Client: The target is an HPt domain-containing protein from a Chloroflexota bacterium: MYVFNISIRVLDNYILRVGILQSMDDFDVEEWAEMQTKYVTHIISEIPKIKAALNSKDYEGLRIFGHNIKGSGGMYGFDDVTDVGFKMESLAKAEDFNSLEAVVGELETIINAKNCK

The starting nanobody, numbered sequentially along its chain, is: QVQLQESGGGLVQAGGSLRLSCAASGYTSSIIAMGWYRQAPGKEREFVAAIPNGVSANYADSVKGRFTISRDNAKNTVYLQMNSLKPEDTAVYYCAAGGNNQPYRLYWGQGTQVTVSS

Predicted complex (target, then binder):
């Protein structure tokens, strides 16, 4: 997507702000937050599937999801998601149901705190 | 589909610099973030840097102050400027991209080798 062209045109309408050169930063921050929101919202939408996988003891499904959020958390600036992903992947390999139950709860807690519903 | 092609790897002495490039092609409009990962021999792939729109980059602690990620939207290309290189930076460097459909399932390039010697 050609983000800078859109941002430049919109930024010209905000010239009253202190530090006119900072107007690009405002749009870049907004676009960054939008991308982080897409990531958070997508993980929230997966929570029911993750809980179902836990309840059915689908350890391979939990391992894959853990692997993916471990790998992607840094991309979106969420080290806590990366950490939970690492725990989930490791515990799923070990088939440790009780610890996985706690980690799924941890994921739900941290991801809901990032969502402004 | 998104395809990622890395370039710019090679052999460099410790303290030197390299600049990696990653060109994206295909459905590039679906990309919401791009970044770099690396995998040293015998280690798991690890996060290095990410940039969603060219301004607010995120870096692993081990590379902060030495590496700079940037992008050229006109070329659908991201760059990793690596300065003050150390032997510990030796790895295959992979370009990665997050898509809007499942942002946690990254697209990956084939990788480019960076070797830092004393």
């Amino acid at each position: 997507m050609y983000v800078f062209n859109i941002s430049i045109r919109v930024l010209d309408n905000y010239i009253l702000r202190v530090g006119i050169l900072q107007s690009m930063d405002d749009f870049d921050v907004e676009e960054w937050a939008e991308m982080q929101t897409k990531y958070v919202t997508h993980i929230i939408s997966e929570i029911p599937k993750i809980k179902a996988a836990l309840n059915s003891k689908d350890y391979e499904g939990l391992r894959i999801f853990g692997h993916n959020i471990k790998g992607s958390g840094g991309m979106y600036g969420f080290d806590d998601v990366t950490d939970v992903g690492f725990k989930m992947e490791s515990l799923a390999k070990a088939e440790d149901f009780n610890s996985l139950e706690a980690v799924v709860g941890e994921l739900e807690t941290i991801i809901n705190a990032k969502n402004c519903k | 589909q998104v395809q990622l092609q890395e370039s710019g790897g090679g052999l460099v002495q410790a303290g030197g610099s390299l600049r990696l490039s990653c060109a994206a092609s295909g459905y590039t409009s679906s990309i919401i973030a791009m970044g770099w990962y690396r995998q040293a021999p015998g280690k798991e792939r690890e996060f290095v840097a990410a940039i969603p729109n060219g301004v607010s980059a995120n870096y692993a602690d081990s590379v902060k102050g030495r590496f700079t990620i940037s992008r050229d939207n006109a070329k659908n290309t991201v760059y990793l400027q690596m300065n003050s290189l150390k032997p510990e930076d030796t790895a295959v460097y992979y370009c990665a991209a997050g898509g809007n459909n499942q942002p946690y399932r990254l697209y990956w390039g084939q990788g480019t080798q960076v070797t830092v010697s004393s």

Consultant: Everything I say about structures and binding comes from computed predictions, not measurements.

Client: What do p.Pro52Gly, p.Gly54Arg and p.Ser56Ala do in the binder's CDR2?

Consultant: Predicted binding improves. Gly54 had no stable contact, whereas Arg54 lies against target Phe27 and Glu31 and hydrogen-bonds to Glu31 through its backbone. Ala56 settles against target Trp32, which position 52 leaves. Arginine plausibly suits this acidic patch, though the swaps share the credit. This mutant becomes the template, our running best.

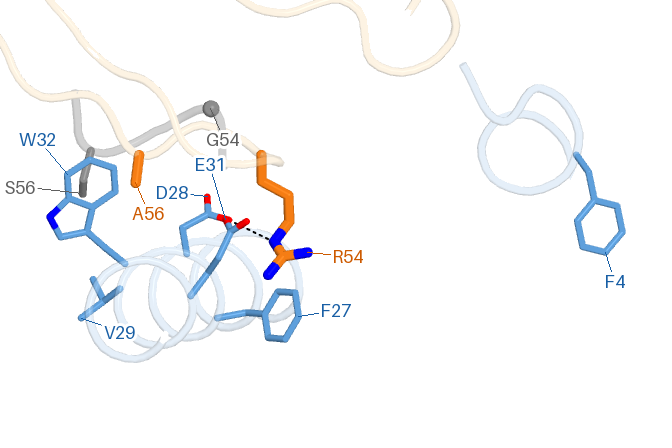
The p.Gly54Arg and p.Ser56Ala swaps near target Phe27, Glu31 and Trp32, with old side chains gray, new ones orange and target residues blue. Throughout, dashed lines are the polar contacts of just the one model drawn; a bond that most other predictions lack is treated as absent in the text.

Client: And p.Met34Gly in CDR1 with p.Tyr104Arg in CDR3?

Consultant: A large predicted loss, with no reliable binding arrangement. Tyr104 had rested among target Tyr39, His42, Phe65 and Ile69 and hydrogen-bonded to Glu46. Met34 only grazed the target, but removing it may destabilize the nanobody's core.

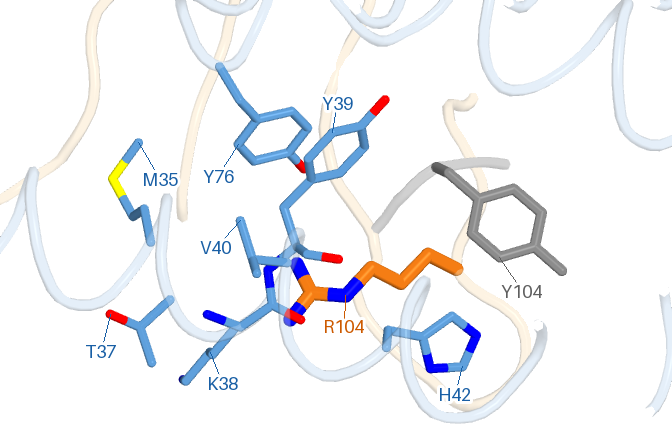
The p.Tyr104Arg swap overlaid on the template's pose, near target Tyr39 and His42.

Client: What about p.Gly35Asp in CDR1 with p.Arg54Gln?

Consultant: Predicted affinity falls sharply, and the placement becomes uncertain. Gly35 sat at the edge of target Met75, probably a poor spot for a charge, and glutamine lacks arginine's attraction to the acidic patch.

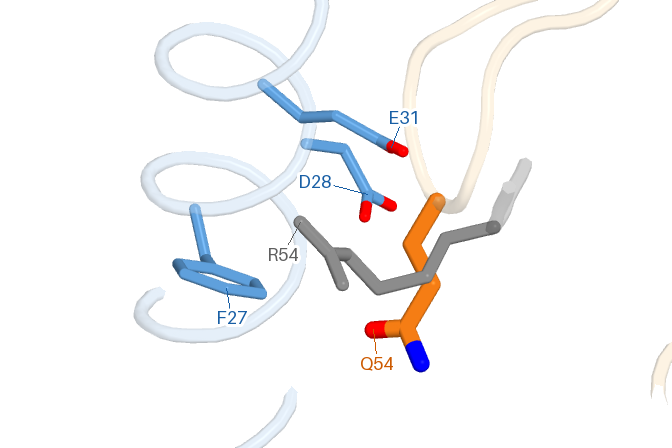
The p.Arg54Gln swap overlaid on the template's pose, near target Phe27 and Glu31.

Client: How do p.Ile32Phe in CDR1, p.Gly52Tyr and CDR3's p.Gln102Asn fare?

Consultant: The modelled interaction gets weaker. Phe32 gains packing against target Met35 and Tyr76, Tyr52 reaches Trp32 and Met75, and Asn102 hydrogen-bonds to His42. However, binder Asn53 and Arg54 lose their backbone bonds to target Glu31, suggesting that the added bulk displaces CDR2.

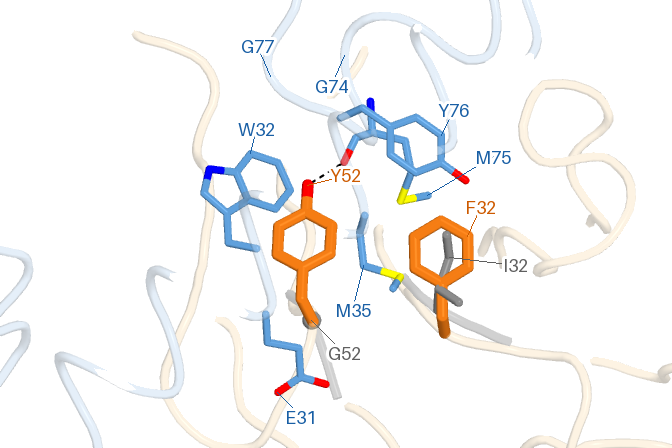
The p.Gly52Tyr and p.Ile32Phe swaps near target Trp32, Met35 and Met75.

Client: And p.Ala33Asp in CDR1 with p.Asn58Glu in CDR2?

Consultant: Predicted binding is greatly reduced, leaving no dependable pose. Ala33 lay against target Met75 and Asn58 against Trp32. Negative charges probably sit badly on these nonpolar side chains, with an acidic helix nearby.

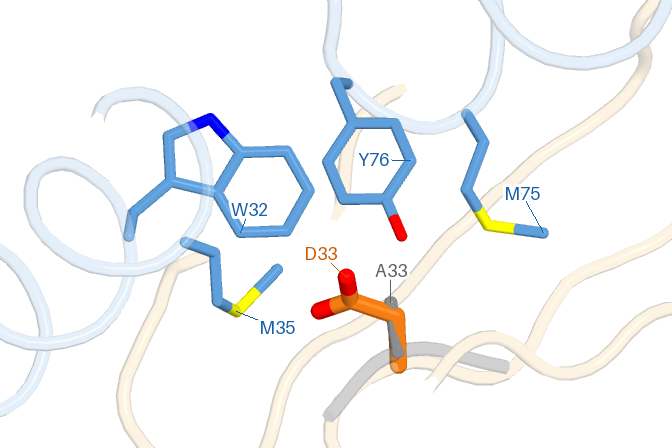
The p.Ala33Asp swap overlaid on the template's pose, near target Trp32 and Met75.

Client: What follows from p.Arg54Phe with CDR3's p.Arg105Lys?

Consultant: A steep predicted loss, without a convincing complex. Arg105 only brushed target Asn68 and lysine keeps its charge, so I suspect the loss of Arg54 beside target Glu31, though neither swap is isolated.

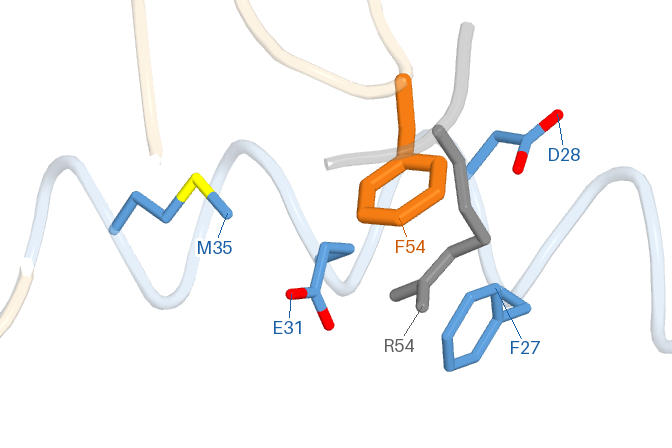
The p.Arg54Phe swap near target Phe27 and Glu31.

Client: How about p.Ala33Ile with CDR3's p.Leu106Tyr?

Consultant: The modelled interaction gets much weaker, and no trustworthy pose emerges. Both original residues touched target Met75, with Leu106 also against Ser72. Enlarging both at once may crowd that surface.

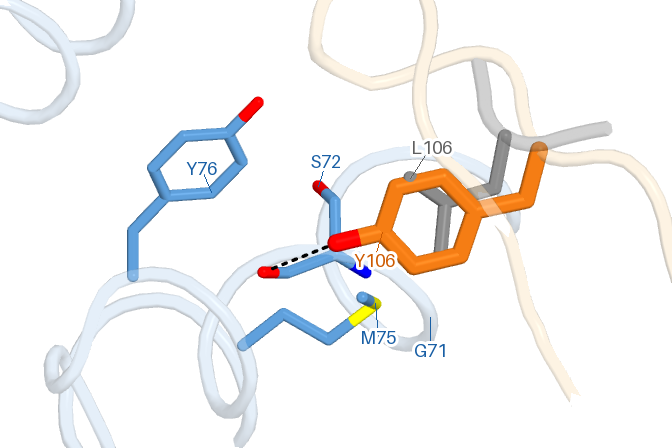
The p.Leu106Tyr swap near target Ser72 and Met75.

Client: And p.Arg54Leu with CDR3's p.Pro103Ala?

Consultant: Predicted affinity drops a long way. Leu54 keeps target Glu31 but loses Phe27. Ala103 still meets target Tyr39 and Tyr76, trading packing on His42 for a backbone hydrogen bond. These modest changes hardly explain the drop; lost charge and loop stiffness may contribute.

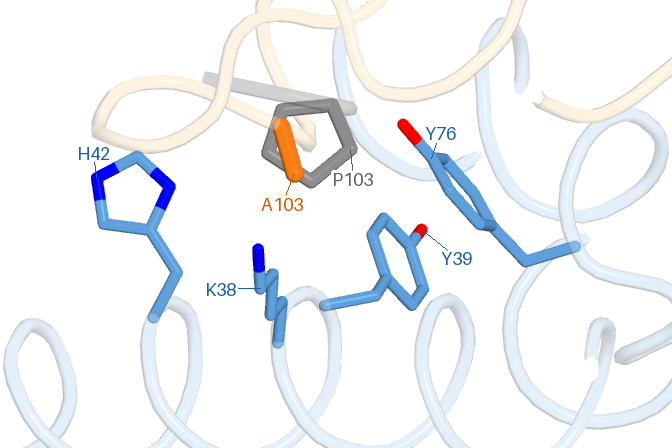
The p.Pro103Ala swap near target Tyr39, His42 and Tyr76.

Client: What do p.Ala33Arg and p.Tyr104Phe give?

Consultant: Predicted binding is essentially unchanged, so the template stays. Arg33 extends to target Trp32, Met35 and Tyr76 and hydrogen-bonds to Met75's backbone. Phe104 keeps the ring's packing but loses the bonds to target Glu46 and Ser72. The effects may cancel.

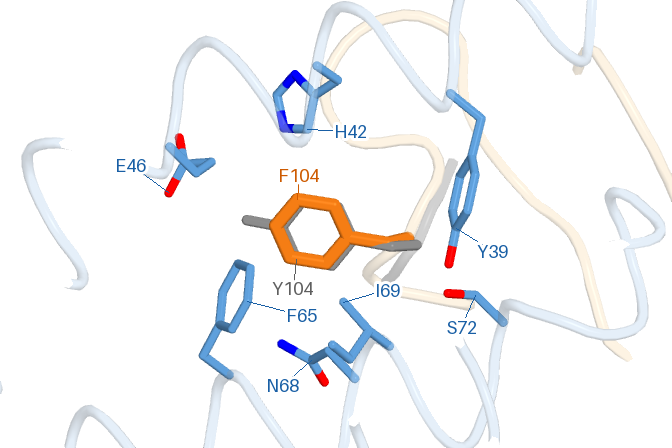
The p.Tyr104Phe swap near target Tyr39, His42 and Glu46.

Client: And p.Ile32Leu with CDR2's p.Val55Gly?

Consultant: A large predicted gain. Ile32 only skimmed target Met35, Lys38 and Tyr76, while Leu32, branching farther from the backbone, nestles against them. Val55 grazed target Asp28; Gly55 instead makes a backbone hydrogen bond to Glu31, perhaps because glycine lets the loop turn closer. Both swaps enter the template.

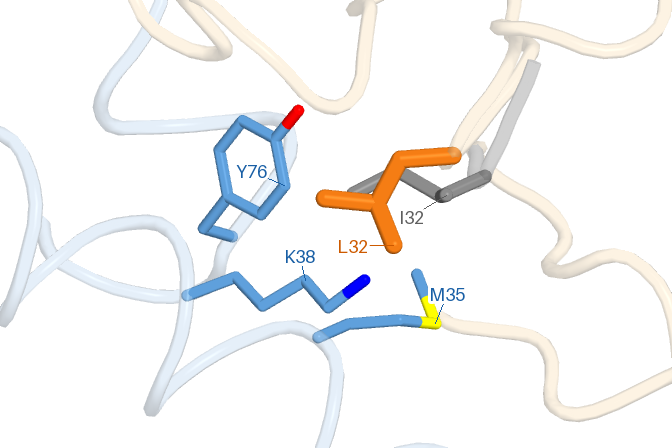
The p.Ile32Leu swap near target Met35, Lys38 and Tyr76.

Client: What about p.Gln102Arg with p.Tyr104Phe?

Consultant: Predicted binding is much reduced. Gln102 had no lasting contact, and Arg102 merely brushes target His42. Phe104 adds packing on target Asn68 and Ile69, but without a hydroxyl it cannot bond to Glu46. That may matter, although the same swap was tolerated alongside Arg33.

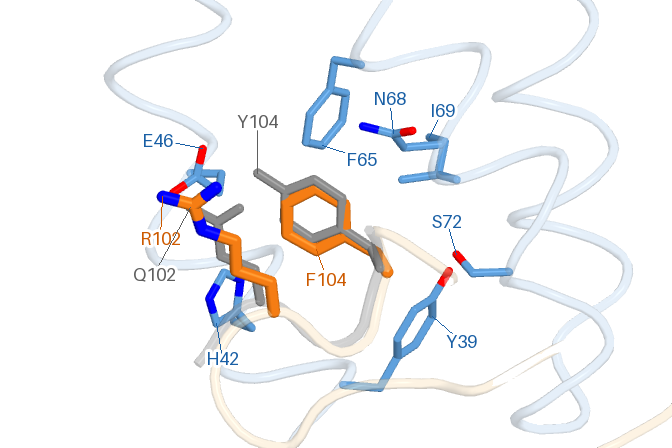
The p.Tyr104Phe and p.Gln102Arg swaps near target His42 and Glu46.

Client: And p.Arg105Ser with p.Leu106Lys?

Consultant: The modelled interaction weakens greatly. Ser105 gains a hydrogen bond to target Gly71's backbone, but Lys106 abandons leucine's packing on Ser72 and Met75, a surface likely unsuited to its charge. Binder Tyr104 also loses target Glu46.

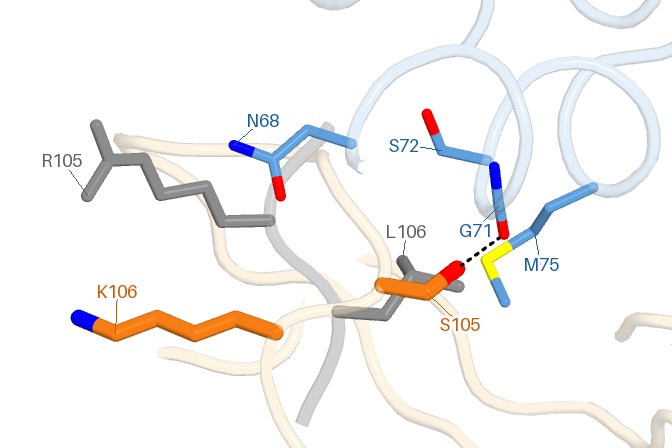
The p.Leu106Lys and p.Arg105Ser swaps near target Gly71, Ser72 and Met75.

Client: How does p.Ala56Leu with CDR3's p.Gly98Phe do?

Consultant: Predicted affinity falls heavily, with no credible docking. Ala56 fitted against target Asp28, Glu31 and Trp32, and Gly98 lay just off Met75 and Tyr76. One or both sites may lack room for a large side chain.

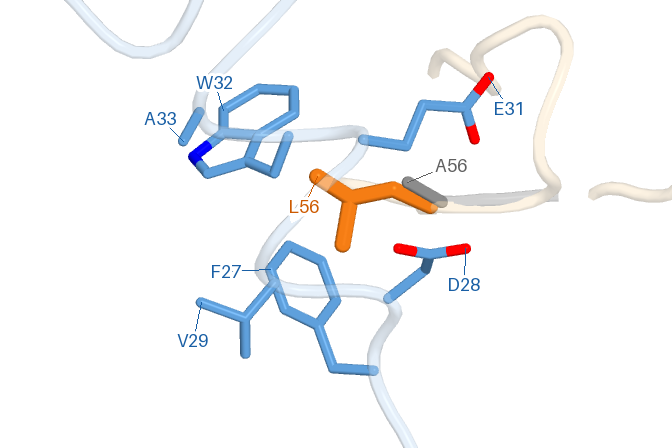
The p.Ala56Leu swap overlaid on the template's pose, near target Asp28, Glu31 and Trp32.

Client: And CDR2's p.Asn53Leu with p.Gly98Arg and p.Tyr104Phe?

Consultant: A large predicted loss, and the pose is unresolved. Asn53's backbone had bonded to target Glu31, and Tyr104's hydroxyl to Glu46. Enlarging Gly98 could again cause crowding, but three swaps obscure the cause.

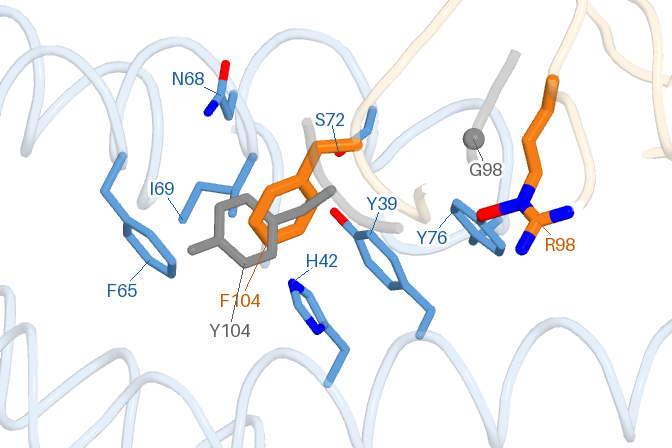
The p.Tyr104Phe and p.Gly98Arg swaps near target Tyr39, His42 and Tyr76.

Client: What happens with p.Asn53Ser and p.Tyr104Arg?

Consultant: Predicted binding is reduced. Ser53 keeps the backbone bond to target Glu31. Arg104 forms a salt bridge with target Glu46 and a hydrogen bond with His42, but leaves Tyr39. Charge pairing may not fully replace a ring in this aromatic pocket.

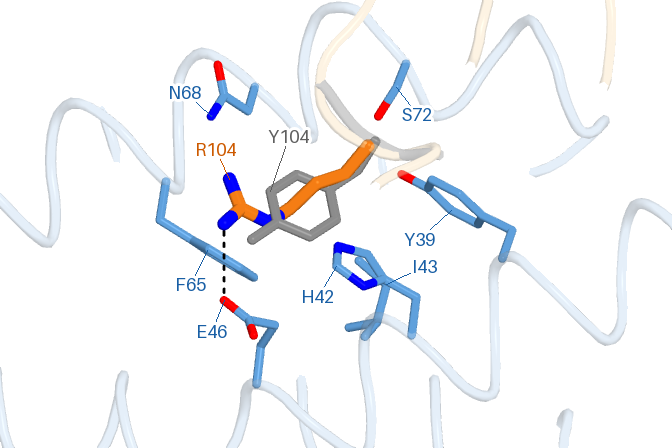
The p.Tyr104Arg swap near target Tyr39, His42 and Glu46.

Client: And p.Leu32Met, p.Gly52Lys and p.Ala56Pro?

Consultant: The modelled interaction gets far weaker. Met32 keeps leucine's partners and Lys52 reaches target Met35, but Pro56 retains only a light touch on Trp32. Proline has no backbone NH to offer target Glu31, and binder Asn53 and Arg54 lose their bonds to it too.

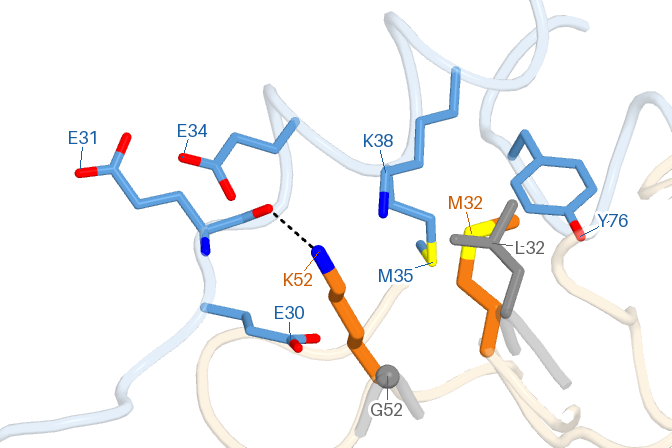
The p.Leu32Met and p.Gly52Lys swaps near target Glu31, Met35 and Lys38.

Client: What about CDR1's p.Ser30Gly with p.Arg105Pro?

Consultant: Predicted affinity rises. Position 30 makes no stable contact either way. Where Arg105 grazed target Asn68, Pro105 rests on Gly71 and Ser72, a flat helix surface that plausibly suits a compact ring. Binder Tyr104 loses target Phe65 and its bond to Ser72, yet this mutant becomes the template.

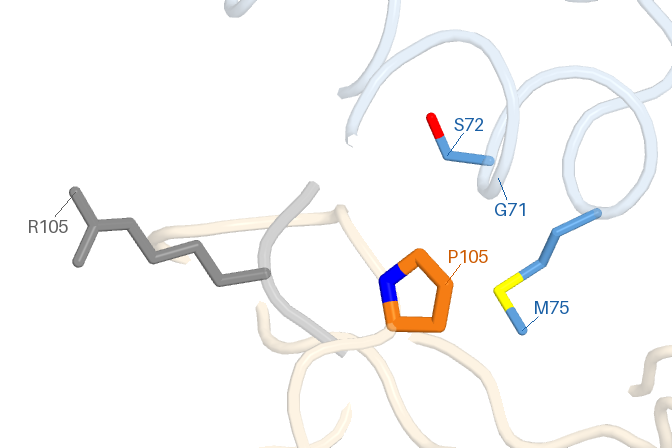
The p.Arg105Pro swap near target Gly71 and Ser72, with the old binder overlaid on the new pose.

Client: And CDR2's p.Ala57Thr with p.Pro105Ala?

Consultant: That brings a predicted loss. Position 57 stays clear of the target, while Ala105 gives up target Gly71 and Ser72 and just brushes Asn68. This supports a role for proline's packing or rigidity.

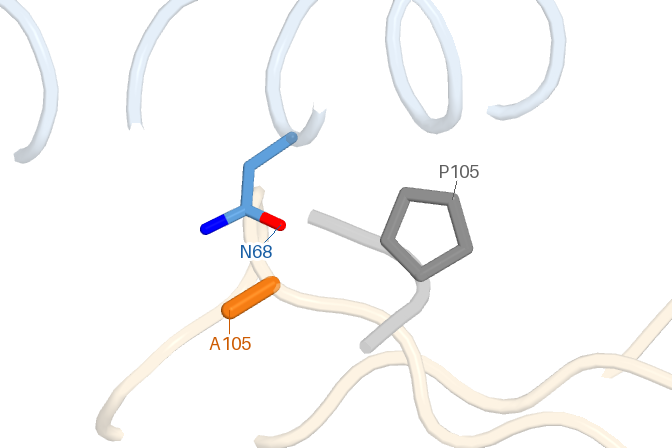
The p.Pro105Ala swap near target Asn68, with the old binder overlaid on the new pose.

Client: How do p.Arg54Tyr, p.Gly55His and p.Asn58Tyr fare?

Consultant: Predicted binding is greatly reduced. Positions 54 and 55 keep their backbone bonds to target Glu31, but Tyr54 loses Phe27 and the salt bridge Arg54 makes with Glu34 in this template. Tyr58 reaches target Gly77 but drops the bond to Gly74's backbone. Rings seem poor substitutes for those polar links.

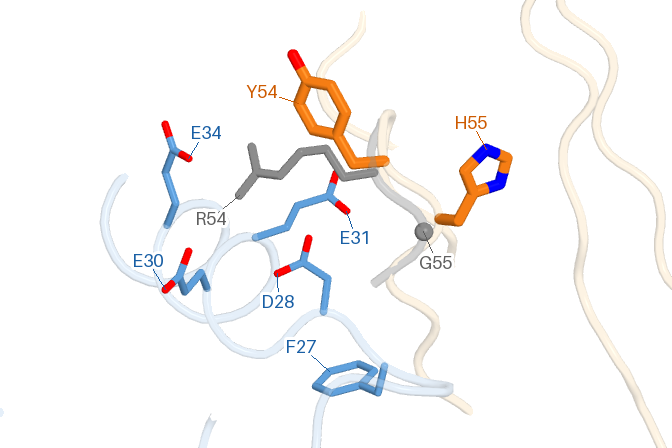
The p.Arg54Tyr and p.Gly55His swaps near target Phe27, Glu31 and Glu34.

Client: Which design comes out best?

Consultant: The template carrying p.Ser30Gly, p.Ile32Leu, p.Pro52Gly, p.Gly54Arg, p.Val55Gly, p.Ser56Ala and p.Arg105Pro. Its predicted binding is far stronger than the starting nanobody's, with a confidently modelled interface.

Its sequence is: QVQLQESGGGLVQAGGSLRLSCAASGYTSGILAMGWYRQAPGKEREFVAAIGNRGAANYADSVKGRFTISRDNAKNTVYLQMNSLKPEDTAVYYCAAGGNNQPYPLYWGQGTQVTVSS

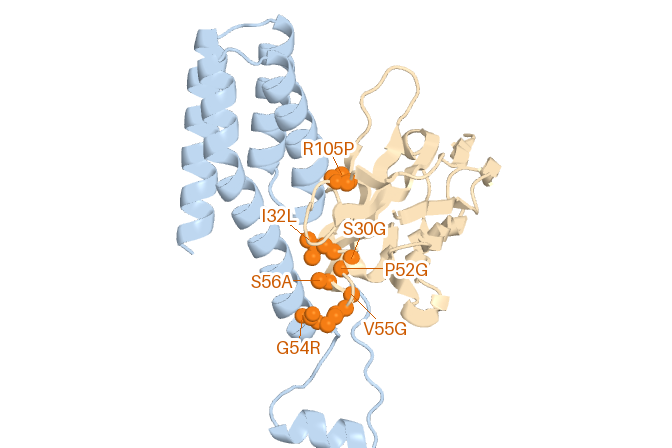
The whole final complex, with the target pale blue, the binder pale orange and side chains that differ from the start as orange spheres.

Client: So what does this target want from a binder?

Consultant: The predictions favor a CDR2 whose backbone, from 53 to 56, hydrogen-bonds to target Glu31. That goes with small residues at binder 52, 55 and 56, and with Arg54 reaching target Phe27 and Glu34.

They also favor nonpolar packing around target Met35, Met75 and Tyr76, supplied by binder Leu32, Ala33 and framework Tyr37, Phe47 and Ala50, while framework Glu44 pairs with target Lys70. In CDR3, they prefer Pro103 against target Tyr39 and His42, Tyr104 offering both a ring and a hydroxyl for Glu46, and Pro105 over Gly71 and Ser72.

They disfavor acidic residues near target Met75, bulk at binder 52, 56 or 98, lysine at 106 and replacing Arg54. Since every mutant combines swaps, each single-position preference remains an inference.